# Reading substitutions in an antibody against a Lachnospiraceae nucleotidyl transferase domain protein

The target is a polymerase nucleotidyl transferase domain-containing protein from Lachnospiraceae, possibly just one domain of it.

Target sequence: MNEIVLNDEIIEKVKKETTEMVKAVMGKDLVKVVLYGSCARGNYTQDSDIDIALITDCDRLEVKKYNSRIAEISMKLAMKYFSIVNFVCLPYAEFNQKKSWYSYFRNIDSEGEVLYG

Starting antibody Fv: VH: QVQLQQSGPRLVRPSQTLSLTCAISGDSVSNTDVDWSWIRQSPSRGLEWLGRTYYNDRWKNDYAVSVKSRITVNPDTSRNQFTLQLNSVTPEDTALYYCARMDTNTPHEGSEFDYWGQGTLVTVSS VL: QSALTQPASVSGSPGQSITISCTGTSSIPERSDDYSWYQQHPDKAPKVLLYEVSQRASGVSSRFSGSKSGNTASLTISGLQAEDQADYHCSSLDNSDKGVFGGGTKLTVL

Backbone model:
Amino acid sequence: MNEIVLNDEIIEKVKKETTEMVKAVMGKDLVKVVLYGSCARGNYTQDSDIDIALITDCDRLEVKKYNSRIAEISMKLAMKYFSIVNFVCLPYAEFNQKKSWYSYFRNIDSEGEVLYG
Amino acid sequence: QVQLQQSGPRLVRPSQTLSLTCAISGDSVSNTDVDWSWIRQSPSRGLEWLGRTYYNDRWKNDYAVSVKSRITVNPDTSRNQFTLQLNSVTPEDTALYYCARMDTNTPHEGSEFDYWGQGTLVTVSS
Amino acid sequence: QSALTQPASVSGSPGQSITISCTGTSSIPERSDDYSWYQQHPDKAPKVLLYEVSQRASGVSSRFSGSKSGNTASLTISGLQAEDQADYHCSSLDNSDKGVFGGGTKLTVL
């Protein structure tokens, strides 16, 4: 059995390692880390992505300064666990204002598992 | 593919209620990932957003301040449509009325209306 | 009065570049990336060109580009063509997430 496929153990390792790496990269700009999507709902498949929201104290232009380092984290996790980890960076103020109305943010807020913050 | 088809009267008397319907195909009015809006356009003005309805645990509405006291937007799940009612109309309400959908389930926080009805020119005149 | 201000009209010759401005008032969040642009030909519904300030909707030519500086969003049309003659509308959300449109700009291609 030579194939690694997405499972609960991999998700837990990705949650922990992602949290450690993104905190080291973003420091005080990072407000919250949230696992969302099928992995947070518990209805993932072997082909599911791991979706992580990085809620930051940056606007959408400022946060782009982290793009290459976040891509490196995603690549490291993909090489180690053969899993696609998708990051979305969201401004904290916008997330809090729009989560009551905007479906994408509402779903993160309602179904998400807070990993940090 | 999503299509919005409008219907309703084109002439309304002052002080009456303007009522328009937007029938939806290719989507559900109950879709939690979108909102459903009414927008109007007058010849002397640009586009004016009037209000929205959307489902989030229950039906909710947001209305433009300028019409808040006179407007109602209602979903109709059995017919897969939503309606505009604007009470106590005056000639200032003469406009081309559009219904439109906004996709609210994108990571880019869409503020774009991706599907529009064909438009209904409503004249308010005695 | 709209919370988004556009010039009433602009004109340009084929091949030139033109820019249409959209300036928000205090009721528009200063850090908002919620600016969208619509093109509207006569007797047609508006069609989205740009969203999130600068992102092109599917099928929109790279001749259309967007930017923002402070509280002013800008639509630039390069290589102006006759079919670009239309009305152009900017939109955003106010501080209460209510939809707002600018007054519109009529582009004439001379």

The site centres on the target's Ser100–Tyr102 loop and its flanking helices. Heavy-chain Arg52, Tyr54 and Met102 and light-chain Leu93 surround target Trp101, while CDR-H3 runs along target Tyr102, Ser103 and Tyr104. Nearby, target Asp59, Arg60, Glu94 and Lys98 present a mixture of charges.

All structures and changes in binding described here are predictions rather than measurements. Each design is made from the best so far, called the reference, and compared with it. Residues are numbered sequentially along each chain.

## 1. Heavy-chain Asp35→Val

Asp35, in CDR-H1, hydrogen-bonds to target Trp101. With valine, computed binding rises sharply, and this design becomes the reference. Valine lies against the same tryptophan, although heavy-chain Gly110 loses its backbone hydrogen bond to target Tyr102. A nonpolar neighbour probably suits the indole ring better than a partly buried charge.

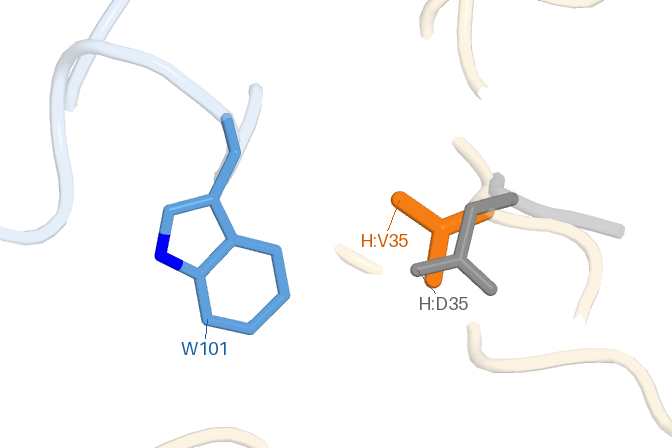
Heavy-chain Asp35→Val beside target Trp101, with the old side chain gray, the new one orange and the target blue. The close-ups each come from a single predicted structure, whose polar contacts are dashed; a bond that most other predictions lack is treated as absent in the text.

## 2. Light-chain Leu93→Asp

Leu93, in CDR-L3, rests against target Trp101. The design is predicted to bind worse, so leucine stays. Aspartate forms a salt bridge with target Lys98, but the tryptophan contact goes, as does the backbone bond from light-chain Asn95 to target Gln97. The ion pair apparently cannot repay these losses.

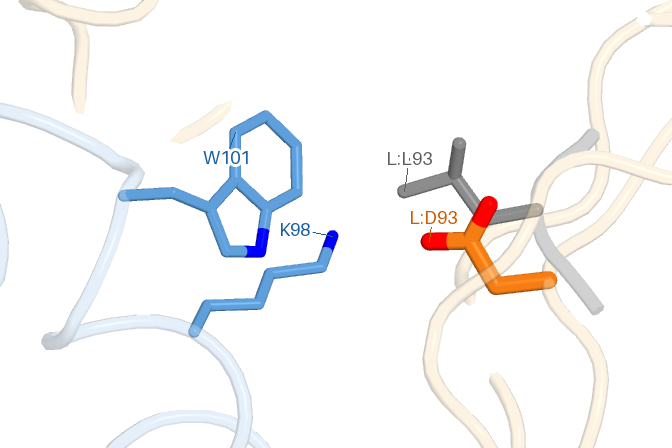
Light-chain Leu93→Asp with target Lys98 and Trp101.

## 3. Heavy-chain Tyr55→Asp/His108→Phe

Tyr55, in CDR-H2, has no consistent target contact, and His108, in CDR-H3, hydrogen-bonds through its backbone to target Tyr102. The pair scores about level with the reference and is not kept. Asp55 only grazes target Arg106, and Phe108 retains the backbone bond, suggesting that neither side chain contributes much.

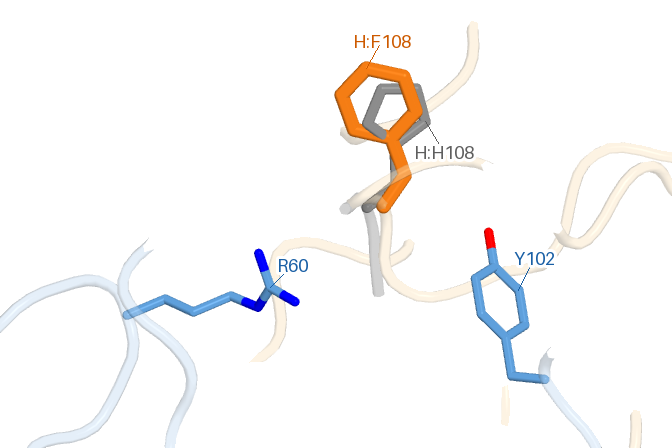
Heavy-chain His108→Phe with target Arg60 and Tyr102.

## 4. Heavy-chain Asn56→Tyr

Asn56, in CDR-H2, hydrogen-bonds to the backbone of target Ser100 and leans on target Arg106. This design is expected to be a much weaker binder and is dropped. The antibody sits differently, with the tyrosine meeting target Asp59, Pro91, Ala93 and Glu94. The ring probably cannot fit where the small amide does.

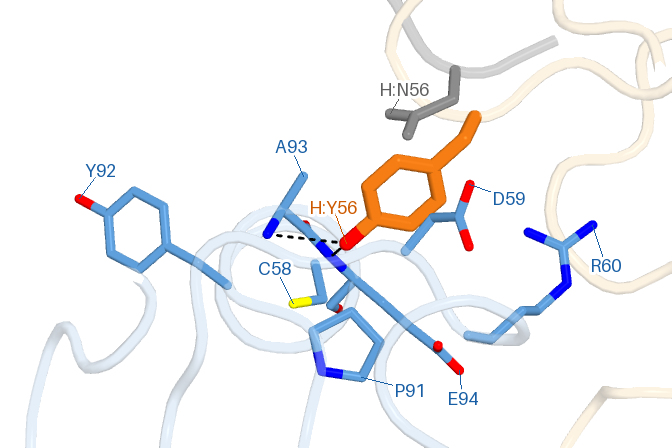
Heavy-chain Asn56→Tyr near target Asp59, Pro91, Ala93 and Glu94, with the old binder laid onto the new pose.

## 5. Heavy-chain Glu109→Pro/light-chain Asp34→Gln

Both original acids lie near target Glu94, a like charge. Both also contact target Lys98, heavy-chain Glu109 through its backbone and light-chain Asp34 through a salt bridge. The design scores above the reference and replaces it.

Proline nestles against target Lys98, Tyr102 and Phe105, and glutamine hydrogen-bonds to that lysine. Light-chain Arg31 gains contact with target Leu61, while contacts with target Arg60 are lost. Reduced repulsion may explain the gain, but neither substitution is tested alone.

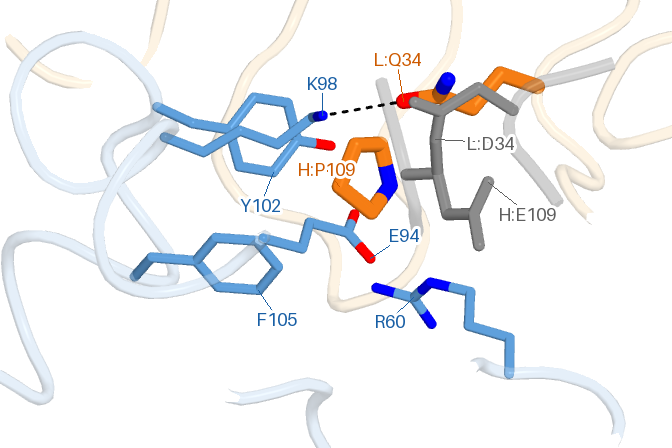
Heavy-chain Glu109→Pro/light-chain Asp34→Gln with target Glu94, Lys98, Tyr102 and Phe105.

## 6. Heavy-chain Thr106→Gln

Thr106, in CDR-H3, hydrogen-bonds to target Tyr102 through both backbone and side chain. Predicted binding is essentially unchanged, and threonine stays. Glutamine keeps only the backbone bond, so the hydroxyl seems dispensable.

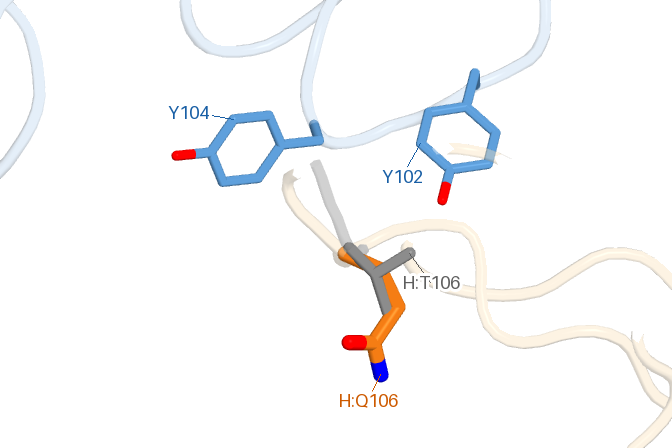
Heavy-chain Thr106→Gln with target Tyr102 and Tyr104.

## 7. Heavy-chain Pro109→Glu/light-chain Asp33→Tyr

Heavy-chain Pro109 touches target Lys98, Tyr102 and Phe105, while light-chain Asp33, in CDR-L1, brushes target Arg60. The pair is predicted to bind better and becomes the reference.

The restored glutamate is again near target Glu94 but forms a salt bridge with target Arg60. That arginine also regains bonds to light-chain Glu52 and heavy-chain Pro107, and light-chain Arg31 pairs with target Glu62. Some hydrogen bonds to target Ser103 disappear. The tyrosine only skims target Asp59, Arg60 and Leu61, so the gain may lie in the wider charge network, with neither substitution separately creditable.

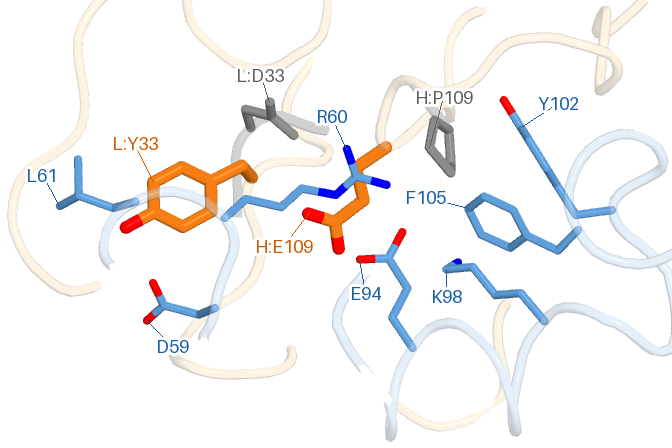
Heavy-chain Pro109→Glu/light-chain Asp33→Tyr with target Asp59, Arg60, Leu61, Glu94 and Lys98.

## 8. Heavy-chain Thr106→Trp

Thr106 still holds target Tyr102 by backbone and hydroxyl. Computed binding falls steeply, and the reference stands. Tryptophan keeps just the backbone bond, as glutamine does, so the contacts do not explain the difference. Its bulk is a possible cause.

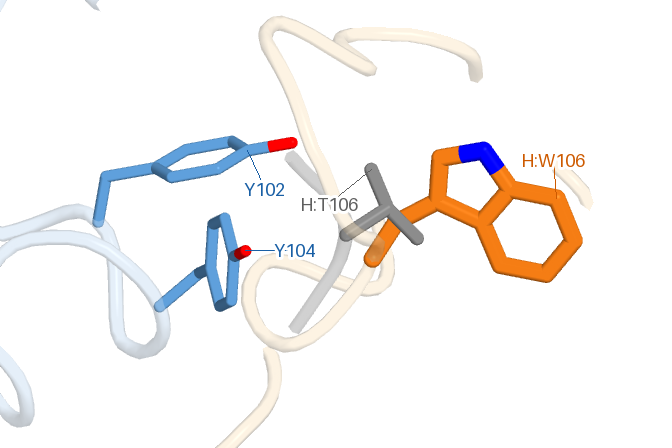
Heavy-chain Thr106→Trp with target Tyr102 and Tyr104.

## 9. Light-chain Arg31→Tyr

Arg31, in CDR-L1, forms salt bridges with target Asp59 and Glu62. The design scores below the reference and is set aside. Tyrosine makes only glancing contact with target Asp59 and Ala93. This acidic patch appears to favor a positive partner.

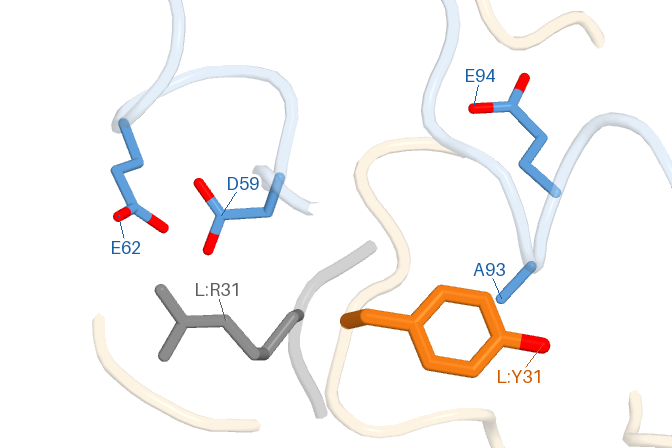
Light-chain Arg31→Tyr with target Asp59, Glu62 and Ala93.

## 10. Heavy-chain Glu109→Arg

Glu109 pairs with target Arg60 while lying against target Glu94. Reversing the charge is inferior by the score, so glutamate stays. The new arginine makes a backbone bond to target Tyr102, but the salt bridge goes, and heavy-chain Thr106 and His108 lose bonds to that tyrosine. Despite added packing elsewhere, a positive charge near target Arg60 seems harder to accommodate than neutral proline.

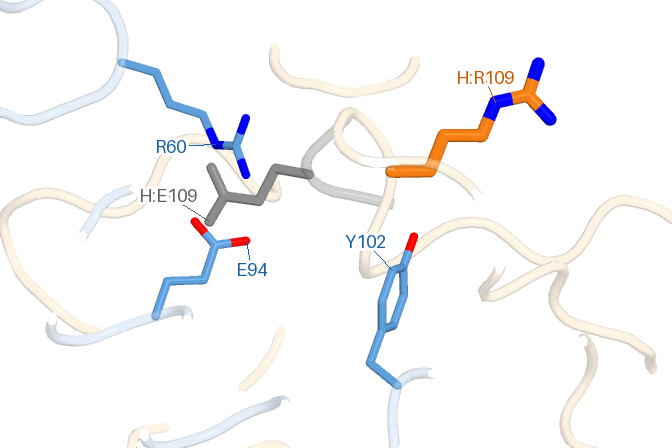
Heavy-chain Glu109→Arg with target Arg60, Glu94 and Tyr102.

## 11. Heavy-chain Pro107→Asn

Pro107, in CDR-H3, sits against target Tyr104, and its backbone hydrogen-bonds to target Arg60. The expected result is a weaker binder, and proline is retained. Asparagine preserves the packing but loses the bond, perhaps because proline's rigid ring orients the backbone.

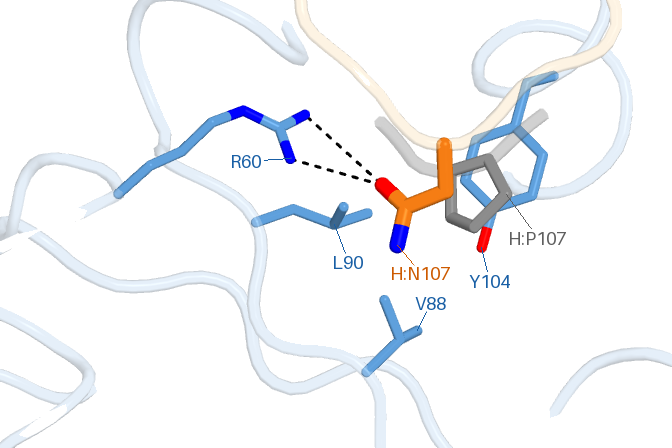
Heavy-chain Pro107→Asn with target Arg60, Val88, Leu90 and Tyr104.

## 12. Heavy-chain Arg52→Phe/Thr106→Val

Arg52, in CDR-H2, flanks target Trp101, and Thr106 hydrogen-bonds to target Tyr102. Computed binding holds about steady, leaving the reference in place. Phenylalanine maintains the tryptophan contact and valine the backbone bond. Heavy-chain Gly110 gains a bond to target Tyr102, while links to target Arg106 and Arg60 are lost. Gains and losses may cancel.

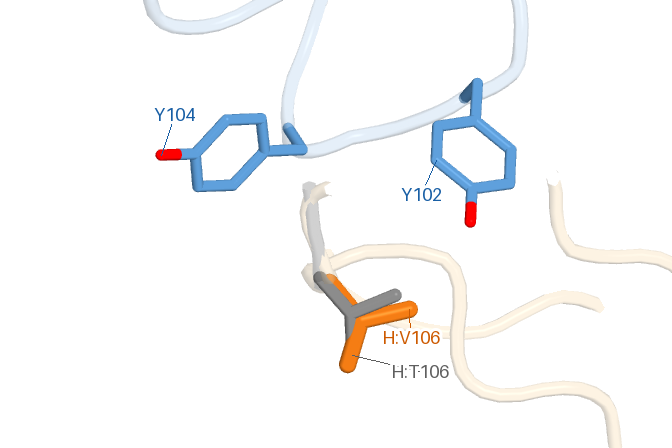
Heavy-chain Thr106→Val with target Tyr102 and Tyr104.

## 13. Heavy-chain Thr104→Gln/light-chain Tyr33→Trp

Heavy-chain Thr104, in CDR-H3, fits against target Trp101, Tyr102 and Ser103 and hydrogen-bonds to the target backbone at Ser103 and Tyr104. Light-chain Tyr33 has only marginal contacts. The design scores far below the reference and is discarded. No reliable pose emerges, so there are no contacts to explain the drop, though glutamine may be too long for threonine's place.

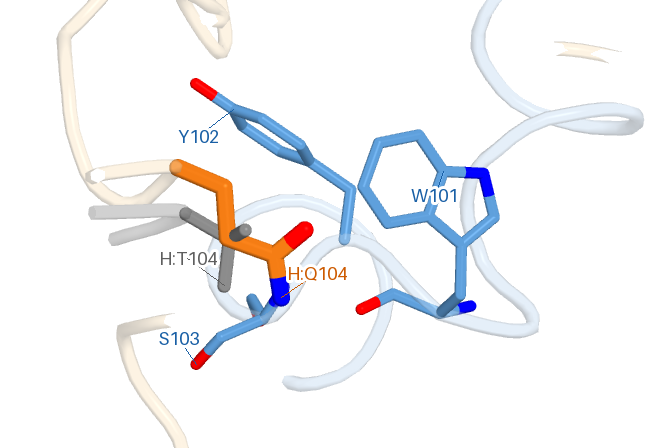
Heavy-chain Thr104→Gln laid onto the earlier design's pose, with target Trp101, Tyr102 and Ser103.

## 14. Heavy-chain Thr104→Asn/light-chain Tyr33→Ser

The same positions change: the threonine against target Trp101–Tyr104 and the tyrosine skimming target Asp59–Leu61. This pair is predicted to bind far worse and is not kept. Asparagine retains the packing but trades bonds to target Ser103 for bonding to the backbone of target Trp101. Serine just reaches target Arg60. Heavy-chain Asp33 loses its bond to target Ser103, and light-chain Glu52 its salt bridge. Disturbed hydrogen bonding is a plausible cause, though either substitution could contribute.

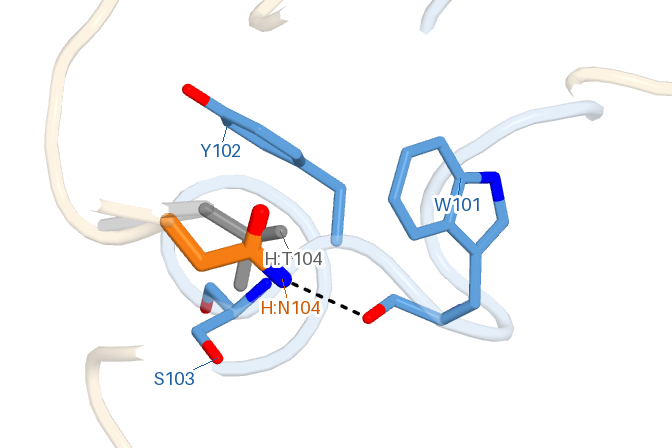
Heavy-chain Thr104→Asn with target Trp101, Tyr102 and Ser103.

## 15. Heavy-chain Asn105→Trp/light-chain Arg31→His

Heavy-chain Asn105 lightly touches target Ser103, Tyr104 and Asn107, and light-chain Arg31 pairs with target Asp59 and Glu62. Computed binding goes far down, so neither substitution is adopted. The pose shifts, with tryptophan against target Arg60 and Pro91 and histidine lacking a steady partner. Added bulk and lost salt bridges may both matter.

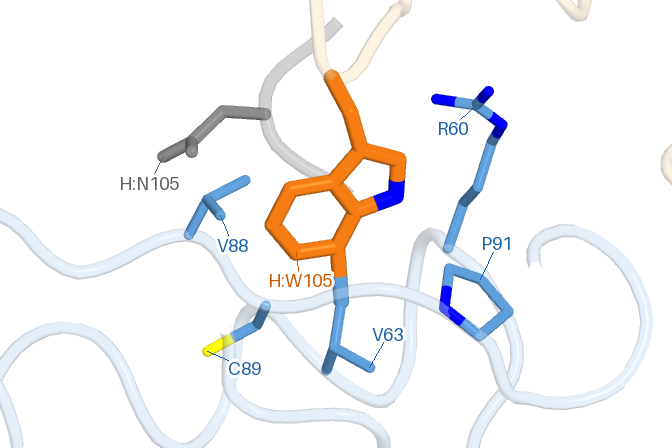
Heavy-chain Asn105→Trp near target Arg60 and Pro91, with the old binder laid onto the new pose.

## 16. Heavy-chain Asp33→Asn/Thr104→Met

Asp33, in CDR-H1, hydrogen-bonds to target Ser103, whose backbone Thr104 also engages. By the score the design is far inferior, and the reference remains. Its placement on the target is too uncertain to read contacts. Methionine may crowd the site, but its effect cannot be separated from the lost charge.

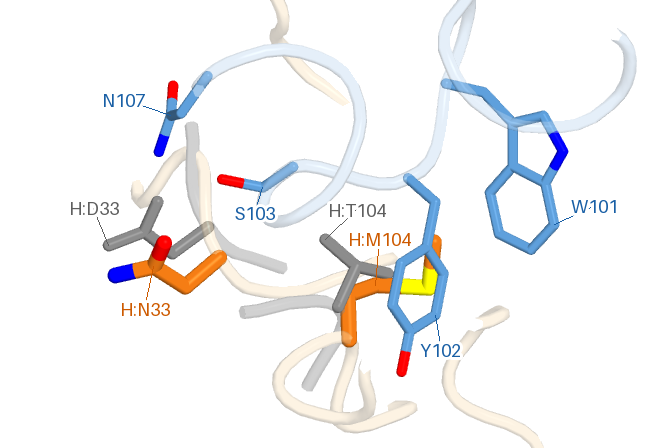
Heavy-chain Asp33→Asn/Thr104→Met laid onto the earlier design's pose, with target Trp101, Tyr102, Ser103 and Asn107.

## The best design and what the predictions favor

Design 7 ranks highest and is predicted to bind far better than the start, with a confidently modelled interface. It carries heavy-chain Asp35→Val and light-chain Asp33→Tyr/Asp34→Gln.

Final sequence: VH: QVQLQQSGPRLVRPSQTLSLTCAISGDSVSNTDVVWSWIRQSPSRGLEWLGRTYYNDRWKNDYAVSVKSRITVNPDTSRNQFTLQLNSVTPEDTALYYCARMDTNTPHEGSEFDYWGQGTLVTVSS VL: QSALTQPASVSGSPGQSITISCTGTSSIPERSYQYSWYQQHPDKAPKVLLYEVSQRASGVSSRFSGSKSGNTASLTISGLQAEDQADYHCSSLDNSDKGVFGGGTKLTVL

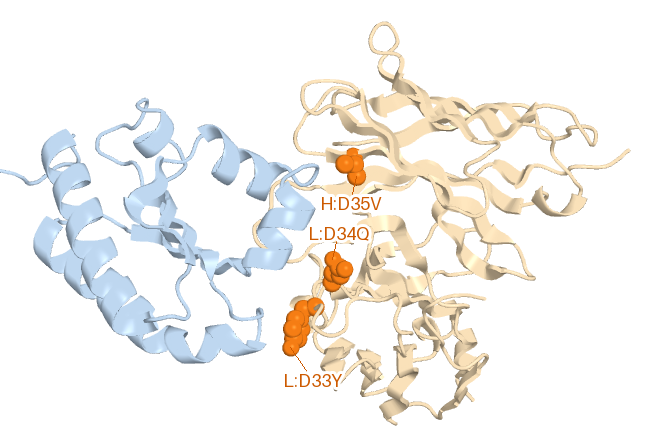
The final complex, with the target pale blue, the binder pale orange and side chains that differ from the start as orange spheres.

The predictions favor nonpolar packing around target Trp101, with valine at heavy-chain 35 and leucine at light-chain 93 rather than aspartate. Along target Ser100–Arg106 they favor compact heavy-chain residues: Asn56, Pro107 and probably Thr104, although that threonine is only ever replaced alongside another residue. Charges do best when matched, with light-chain Arg31 facing target Asp59 and Glu62, and heavy-chain Glu109 facing target Arg60. Neutral residues at light-chain 33 and 34 are preferred, as a pair, to the starting acids.

Heavy-chain 52, 55 and 108 tolerate the paired substitutions tried, and heavy-chain 106 can do without its hydroxyl. The predictions argue against a positive charge at heavy-chain 109, and against large aromatic side chains at heavy-chain 56, 106 and possibly 105.